The target is a ubiquitin-like protease family profile domain-containing protein from Oryza.

Target sequence: MKKPVAYLNPCRISKPNHTYTLDEKKLPEHIKAMSSEERKAYVAQRHHEKVLDVATYVAIALESTQDKECVYAPYAFDDHWIVFLLYPKYNEVIVLDSLDKDSNTYQEFLRILDLAFKRYYQRGGQRKNSRERIFVRNKWPCHKQPVGTVLCGYYYCEFLRVNGKYCANYDELPKFPI

Starting binder sequence: NNSFSKEERIERKRLMIRADIEEIEEKKKQIEKLGDDSEEAEFYREQIEFLIEDIEFLRKRIKKLQ

In silico complex, binder last:
């Protein structure tokens, strides 16, 4: 009856939530008046604000879900979904990516998680180790999609339905189908 | 929570060690692509240190279970 893990809202953490770009074909007039250097600063500032907004959301969500060891963060980027397993007590994140994408593609989100964990600890969140930075595992064995197939939506749903009970306790992390 | 047998707990830790070794190799490749002075390369070096420590911890845990 009770859920074995907590969840972040995927709509609050997706890549568009923490990125900002200008469409050169549809520039607003006040942006058109800017120099190239001013535009870069404007974009960087807006981007930074969005990064902090997502980190704040995550930190607050961690504070409100302290009764669970594991928090699921379903994350959409490009045409793919992956799941981050957040273990705030251990300052650790496990990446479940059925296509085994290059970690550089989600590096900014990892920075956001590191910021959120630090804010969580600053506000009294529990942790069992002294690491100064999140420990990220992105080679965790998980069920892999066959080459040439795109079942991201289905696979994402299966991750959440099947693996929640297996991931609930850090010391007893489940065997995933390989 | 002890639903796993001793043998299953050992095998799971061995699987984690293999995953940590693979991750160290991948992060070394990422550092080569990024250049030595980038902030991302420094992050990957820190991760490699954590992975090495994790492998040592897991090997000790396996030894205690045997």
């Amino acid at each position: 009856m009770k859920k074995p893990v907590a969840y972040l809202n995927p709509c609050r953490i997706s890549k568009p939530n923490h990125t900002y770009t200008l469409d050169e074909k549809k520039l607003p007039e006040h942006i058109k008046a800017m120099s190239s250097e001013e535009r870069k600063a404007y974009v960087a500032q807006r981007h930074h604000e969005k990064v902090l907004d997502v980190a704040t959301y995550v930190a607050i969500a961690l504070e409100s879900t302290q009764d669970k060891e594991c928090v699921y963060a379903p994350y959409a980027f490009d045409d793919h979904w992956i799941v981050f397993l957040l273990y705030p007590k251990y300052n650790e994140v496990i990446v479940l990516d059925s296509l085994d994408k290059d970690s550089n593609t989600y590096q900014e989100f990892l920075r956001i998680l590191d910021l959120a964990f630090k804010r969580y600890y600053q506000r009294g969140g529990q942790r069992k180790n002294s690491r100064e930075r999140i420990f990220v595992r992105n080679k965790w064995p998980c069920h892999k999609q066959p080459v040439g197939t795109v079942l991201c939506g289905y696979y994402y749903c299966e991750f959440l339905r099947v693996n929640g009970k297996y991931c609930a306790n850090y010391d007893e992390l489940p065997k995933f189908p390989i | 929570n002890n639903s796993f047998s001793k043998e299953e707990r050992i095998e799971r830790k061995r699987l984690m060690i293999r995953a940590d070794i693979e991750e160290i190799e991948e992060k070394k490749k990422q550092i080569e692509k990024l250049g030595d002075d980038s902030e991302e390369a420094e992050f990957y070096r820190e991760q490699i240190e954590f992975l090495i420590e994790d492998i040592e911890f897991l090997r000790k845990r396996i030894k205690k279970l045997q």

All structures and binding effects described here are computed predictions, not experimental measurements.

The first variant changes the binder's phenylalanine 43 to glutamine and tyrosine 44 to histidine, both in the second helix. Phe43 rests against the target's Arg133, while Tyr44 hydrogen-bonds to its Asn104 and Gln107. The modelled interaction gets much weaker. No reliable binding geometry emerges, perhaps because two neighbouring large rings give way to smaller, polar groups.

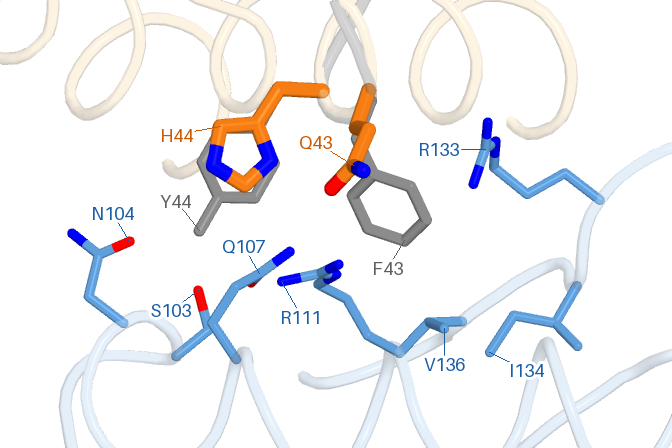
Phenylalanine 43 to glutamine and tyrosine 44 to histidine, overlaid on the earlier pose near target Asn104, Gln107 and Arg133, with old side chains gray, new ones orange and target residues blue. The close-ups each come from a single predicted structure, whose polar contacts are dashed; the text follows the consensus of the predictions, so the two can differ.

Glutamate 8 to aspartate is paired with phenylalanine 50 to isoleucine. Glu8, in the first helix, forms a salt bridge with target Lys175; Phe50, in the second, covers target Arg131, Arg133 and Phe135. This variant is inferior by the score. Its placement is uncertain, but a shorter acid may miss the lysine, and isoleucine offers no flat face to the arginines.

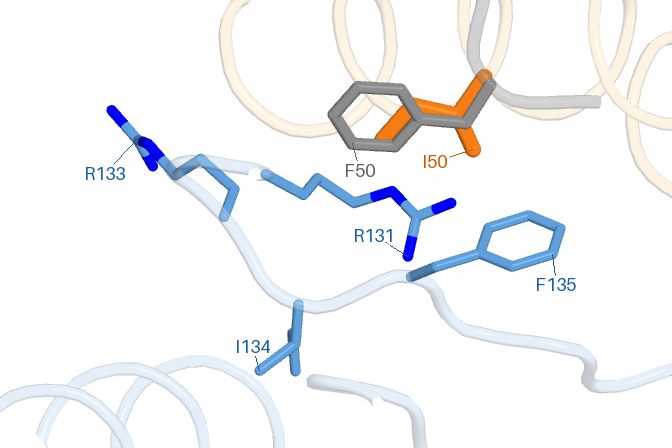
Phenylalanine 50 to isoleucine, beside target Arg131, Arg133 and Phe135.

Next come glutamate 23 to aspartate, glutamine 30 to methionine and glutamine 47 to glutamate. In the first helix, Glu23 hydrogen-bonds to the target backbone at Asn138 and Lys139, and Gln30 to target Asn104; in the second, Gln47 bonds to the backbone of target Ile134 and Val136. Predicted binding weakens sharply. The model finds no dependable pose, possibly because glutamate cannot donate a hydrogen bond to a backbone carbonyl as glutamine can.

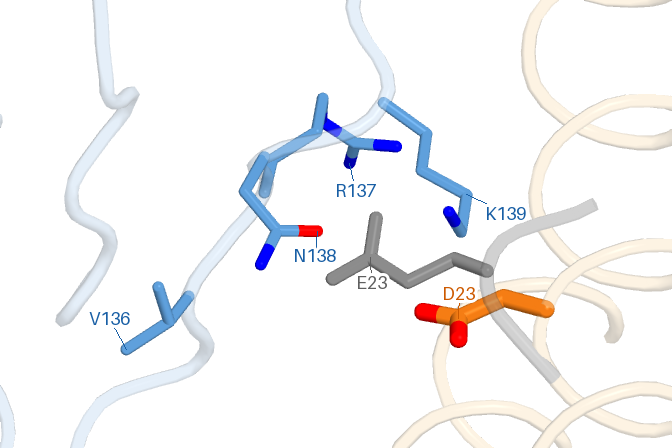
Glutamate 23 to aspartate, beside target Arg137, Asn138 and Lys139.

Glutamine 47 to valine and phenylalanine 50 to aspartate alter the same backbone-binding amide and the ring over target Phe135. The result is far inferior by the score. No convincing complex forms, plausibly because valine's side chain cannot hydrogen-bond and aspartate offers little nonpolar surface.

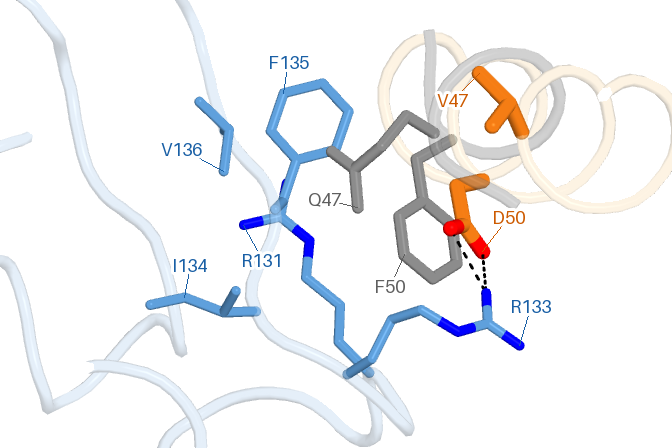
Glutamine 47 to valine and phenylalanine 50 to aspartate, near target Arg133, Ile134, Phe135 and Val136.

Another variant takes phenylalanine 4 to arginine, glutamate 26 to methionine and tyrosine 44 to arginine. Phe4, in a loop, grazes target Glu172 and Leu173; Glu26 lies near the like-charged target Asp102; Tyr44 bonds to target Asn104 and Gln107. The modelled interaction is essentially unchanged, and the starting design remains the incumbent. Met26 meets target Lys139 and Arg44 bonds to target Ser103 and Asn104, but binder Gln30 loses its hydrogen bond, so gains and losses may cancel.

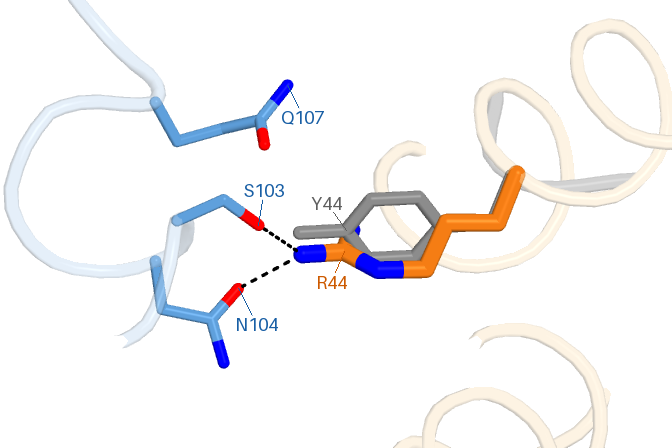
Tyrosine 44 to arginine, beside target Ser103, Asn104 and Gln107.

Phenylalanine 43 to tryptophan comes with leucine 58 to histidine. Phe43 contacts target Arg133, whereas Leu58, further along the second helix, has no consistent partner. The modelled interaction gets stronger, and both mutations enter the incumbent. Trp43 spreads across target Gln107, Leu110, Arg111, Asp114, Arg133 and Ile134, while His58 only brushes target Arg137. The larger ring bridging the target's helix and the stretch leading into its strand is the likelier cause, though it is not tested alone.

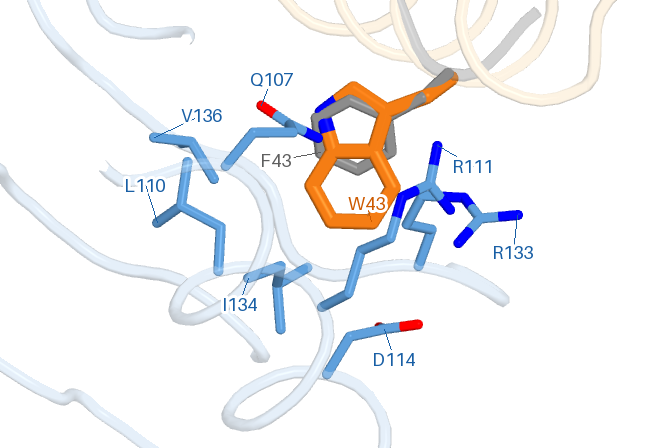
Phenylalanine 43 to tryptophan, among target Gln107, Leu110, Arg111, Asp114, Arg133 and Ile134.

Alanine 19 to serine and glutamate 39 to aspartate change a first-helix residue touching target Lys139 and a second-helix residue skimming target Arg111. Predicted binding holds level, so neither is kept. Ser19 bonds to the backbone of target Lys139, perhaps merely replacing a bond to water, and Asp39 stays peripheral.

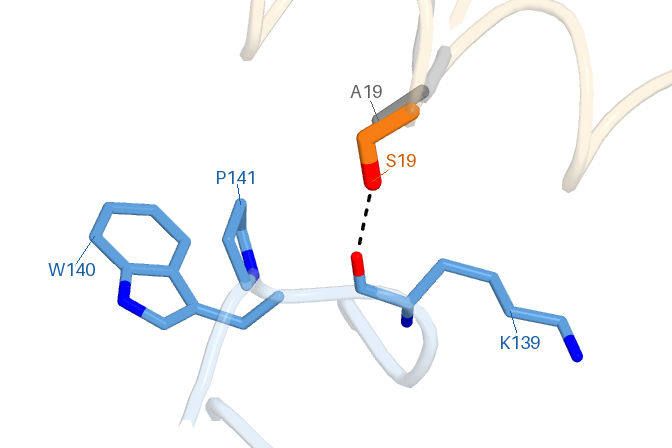
Alanine 19 to serine, beside target Lys139, Trp140 and Pro141.

Tyrosine 44 to phenylalanine is combined with leucine 51 to isoleucine. In the incumbent, Tyr44 only lightly contacts target Ser103 and Gln107, and Leu51 sits against target Phe135. By the score, the variant is inferior. Phe44 has no lasting contact, Ile51 still meets Phe135, and binder Glu23 lets go of target Asn138. The missing hydroxyl or the altered branching may shift the fit.

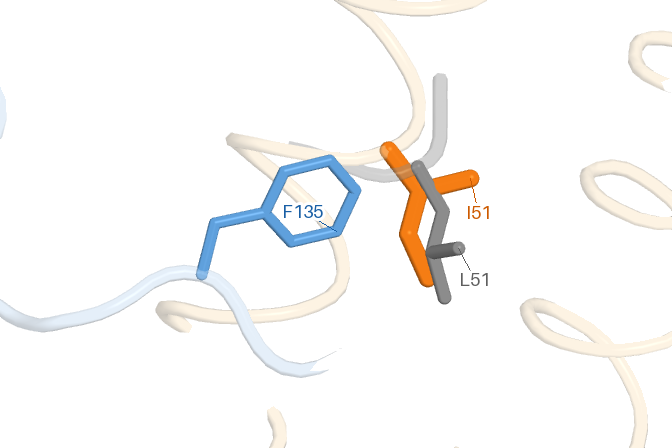
Leucine 51 to isoleucine, beside target Phe135.

The next mutations are glutamate 26 to proline, glutamate 40 to threonine and aspartate 54 to valine. Glu26 now pairs with target Lys139; in the second helix, Glu40 grazes target Gln107 and Arg111, and Asp54 touches target Phe135 while pairing with Arg137. The modelled interaction gets weaker. Thr40 hydrogen-bonds to Arg111 and binder Asp20 picks up Arg137, but positions 26 and 54 lose their salt bridges, and proline probably strains the first helix.

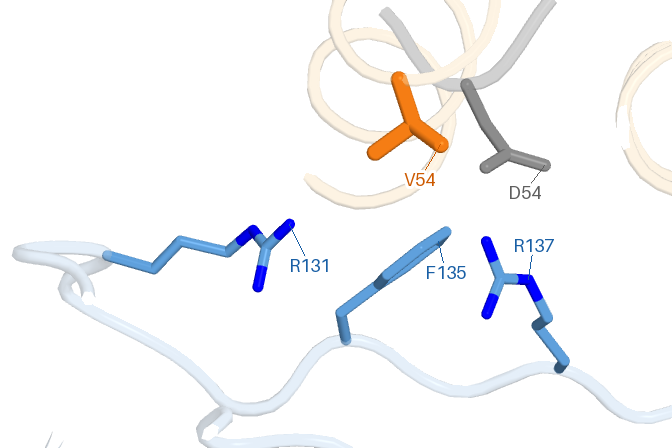
Aspartate 54 to valine, beside target Phe135 and Arg137.

Serine 3 to proline, leucine 15 to glutamate and glutamate 23 to asparagine follow. Ser3 has no regular partner, Leu15 leans on target Pro141, and Glu23 contacts target Asn138 and Lys139. The score is about the same, and the incumbent stands. Glu15 gains a salt bridge to target Lys175 and Asn23 keeps the backbone bond to Asn138; the new charge pair may be too exposed to add much.

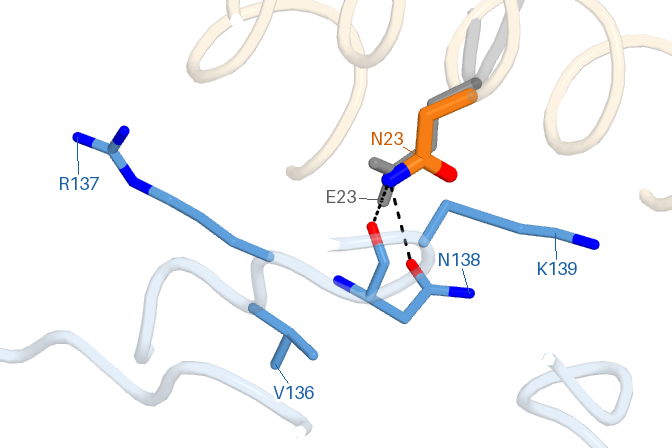
Glutamate 23 to asparagine, beside target Asn138 and Lys139.

Glutamate 46 to tryptophan and aspartate 54 to tyrosine replace second-helix acids paired with target Arg133 and Arg137, respectively. A much weaker interaction is predicted. The binder finds no settled position, suggesting that bulky rings crowd these sites or that the two charges together are hard to spare.

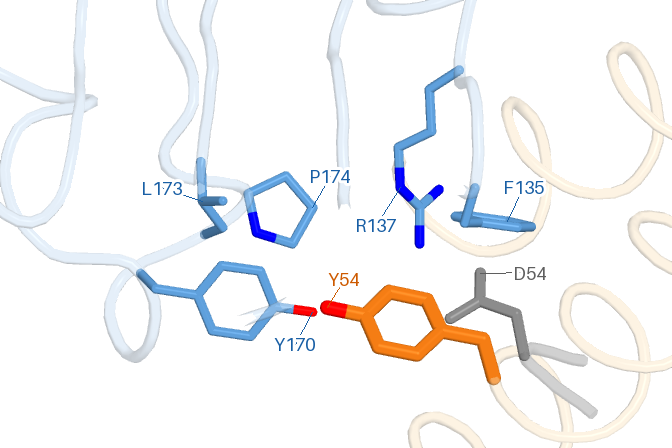
Aspartate 54 to tyrosine, near target Phe135, Arg137 and Tyr170.

Glutamate 39 to glutamine accompanies phenylalanine 50 to leucine. Glu39 skims target Arg111, and Phe50 spans target Arg131, Arg133 and Phe135. This pair is markedly inferior by the score. Gln39 remains marginal, while Leu50 keeps Arg131 and Phe135 but loses Arg133. As with isoleucine and aspartate at this position, the missing aromatic face is a likely cause.

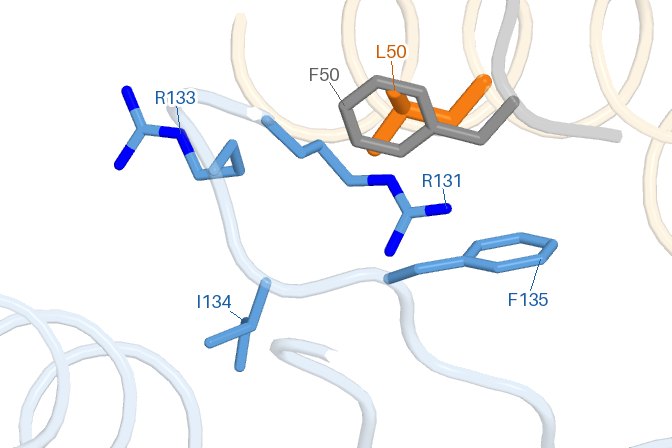
Phenylalanine 50 to leucine, beside target Arg131, Arg133 and Phe135.

A further variant combines leucine 34 to asparagine, glutamate 40 to aspartate and phenylalanine 50 to tyrosine. Leu34, late in the first helix, makes no stable contact, Glu40 grazes target Gln107 and Arg111, and Phe50 covers the patch around target Phe135. It proves superior by the score, and all three mutations are carried forward. Asn34 bonds to target Asn104, Asp40 forms a salt bridge with Arg111, and Tyr50 preserves the ring's packing while bonding to the target backbone at Glu132 and Arg133. Any of these may contribute.

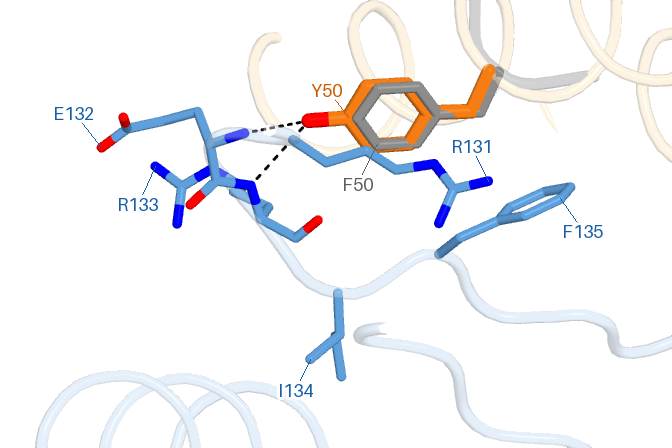
Phenylalanine 50 to tyrosine, beside target Arg131, Glu132, Arg133 and Phe135.

Alanine 19 to glutamate is tried with glutamine 47 to alanine. Ala19 now just brushes target Lys139, while Gln47 holds the backbone of target Ile134 and Val136. The modelled interaction weakens greatly. No trustworthy pose results, as with both earlier replacements of Gln47, which points to the lost amide, although other mutations accompany it each time.

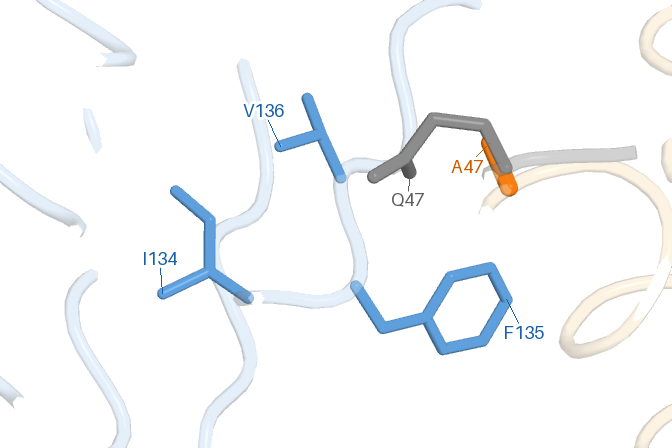
Glutamine 47 to alanine, beside target Ile134, Phe135 and Val136.

Glutamate 23 to glutamine and aspartate 40 to glutamate act on a residue lying along target Arg137, Asn138 and Lys139 and on the partner of target Arg111. Predicted binding hardly moves, and neither is retained. Gln23 keeps the backbone bond to Asn138 but leaves Lys139, and Glu40 loses the salt bridge, so neither lost contact appears essential.

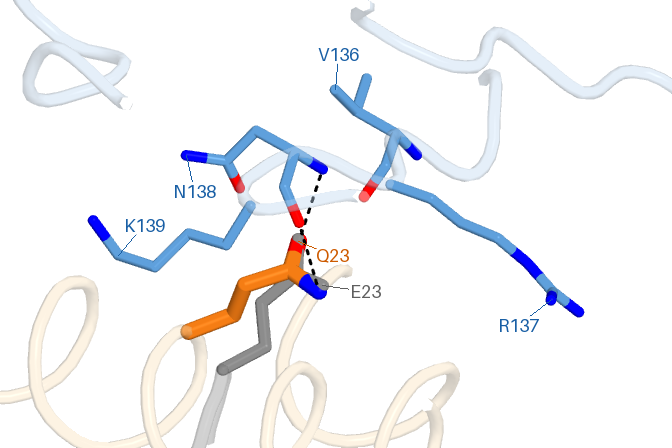
Glutamate 23 to glutamine, beside target Arg137, Asn138 and Lys139.

Glutamate 23 to alanine is joined by glutamate 46 to threonine. Glu23 bonds to the target backbone at Asn138 and Lys139, and Glu46 pairs with target Arg133. The modelled interaction gets stronger, making this the incumbent. Ala23 and Thr46 give up those polar bonds but still touch Lys139 and Arg133, respectively, while binder Ala19 packs against Lys139 and binder Glu22 forms a salt bridge with it. Smaller side chains may let the helices settle with less buried charge, though the contacts do not fully explain the gain.

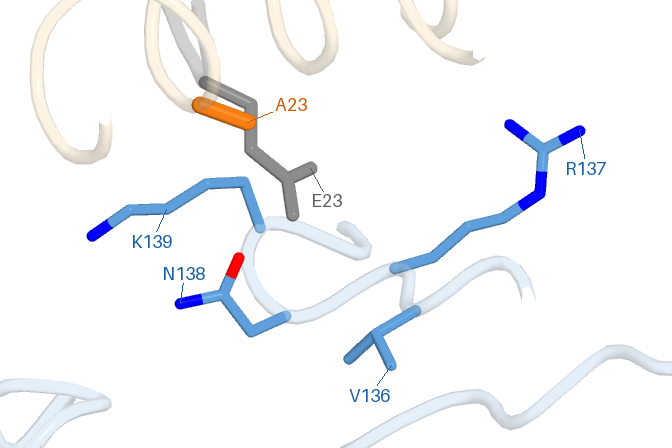
Glutamate 23 to alanine, beside target Arg137, Asn138 and Lys139.

This last design is the best overall, far superior to the start by the score, with a confidently predicted interface.

Final binder sequence: NNSFSKEERIERKRLMIRADIEAIEEKKKQIEKNGDDSEDAEWYRTQIEYLIEDIEFHRKRIKKLQ

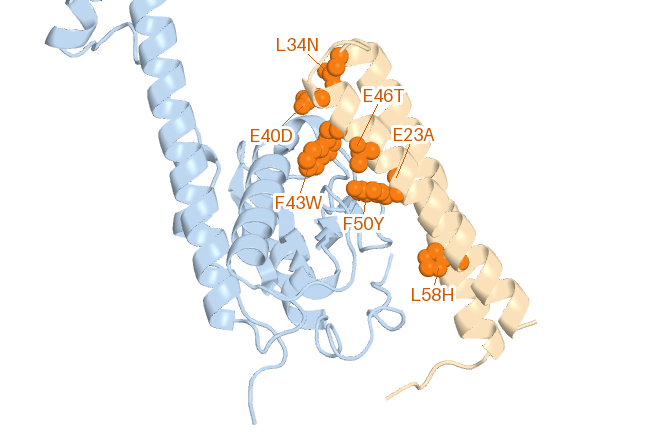
The final complex, with the target pale blue, the binder pale orange and side chains that differ from the start as orange spheres.

The predictions favor a binder whose second helix follows the target from Arg131 to Arg137. They favor tryptophan at binder position 43, reaching target Leu110, Arg111 and Ile134; glutamine at 47, bonding to the exposed backbone; and an aromatic ring at 50, with tyrosine adding backbone bonds. Leucine at 51 against target Phe135, aspartate at 54 opposite target Arg137 and a large hydrogen-bond donor at 44 appear to support this core. Along the first helix, small residues at 19 and 23 and acids at 22 and 26 suit target Lys139, while compact threonine serves at 46 in the second.

The predictions discourage replacing Gln47, removing the ring at 50, placing bulky aromatics at both 46 and 54, and introducing proline within the first helix. Extra peripheral salt bridges do not reliably help. Because every variant carries several mutations, these single-position preferences remain inferences.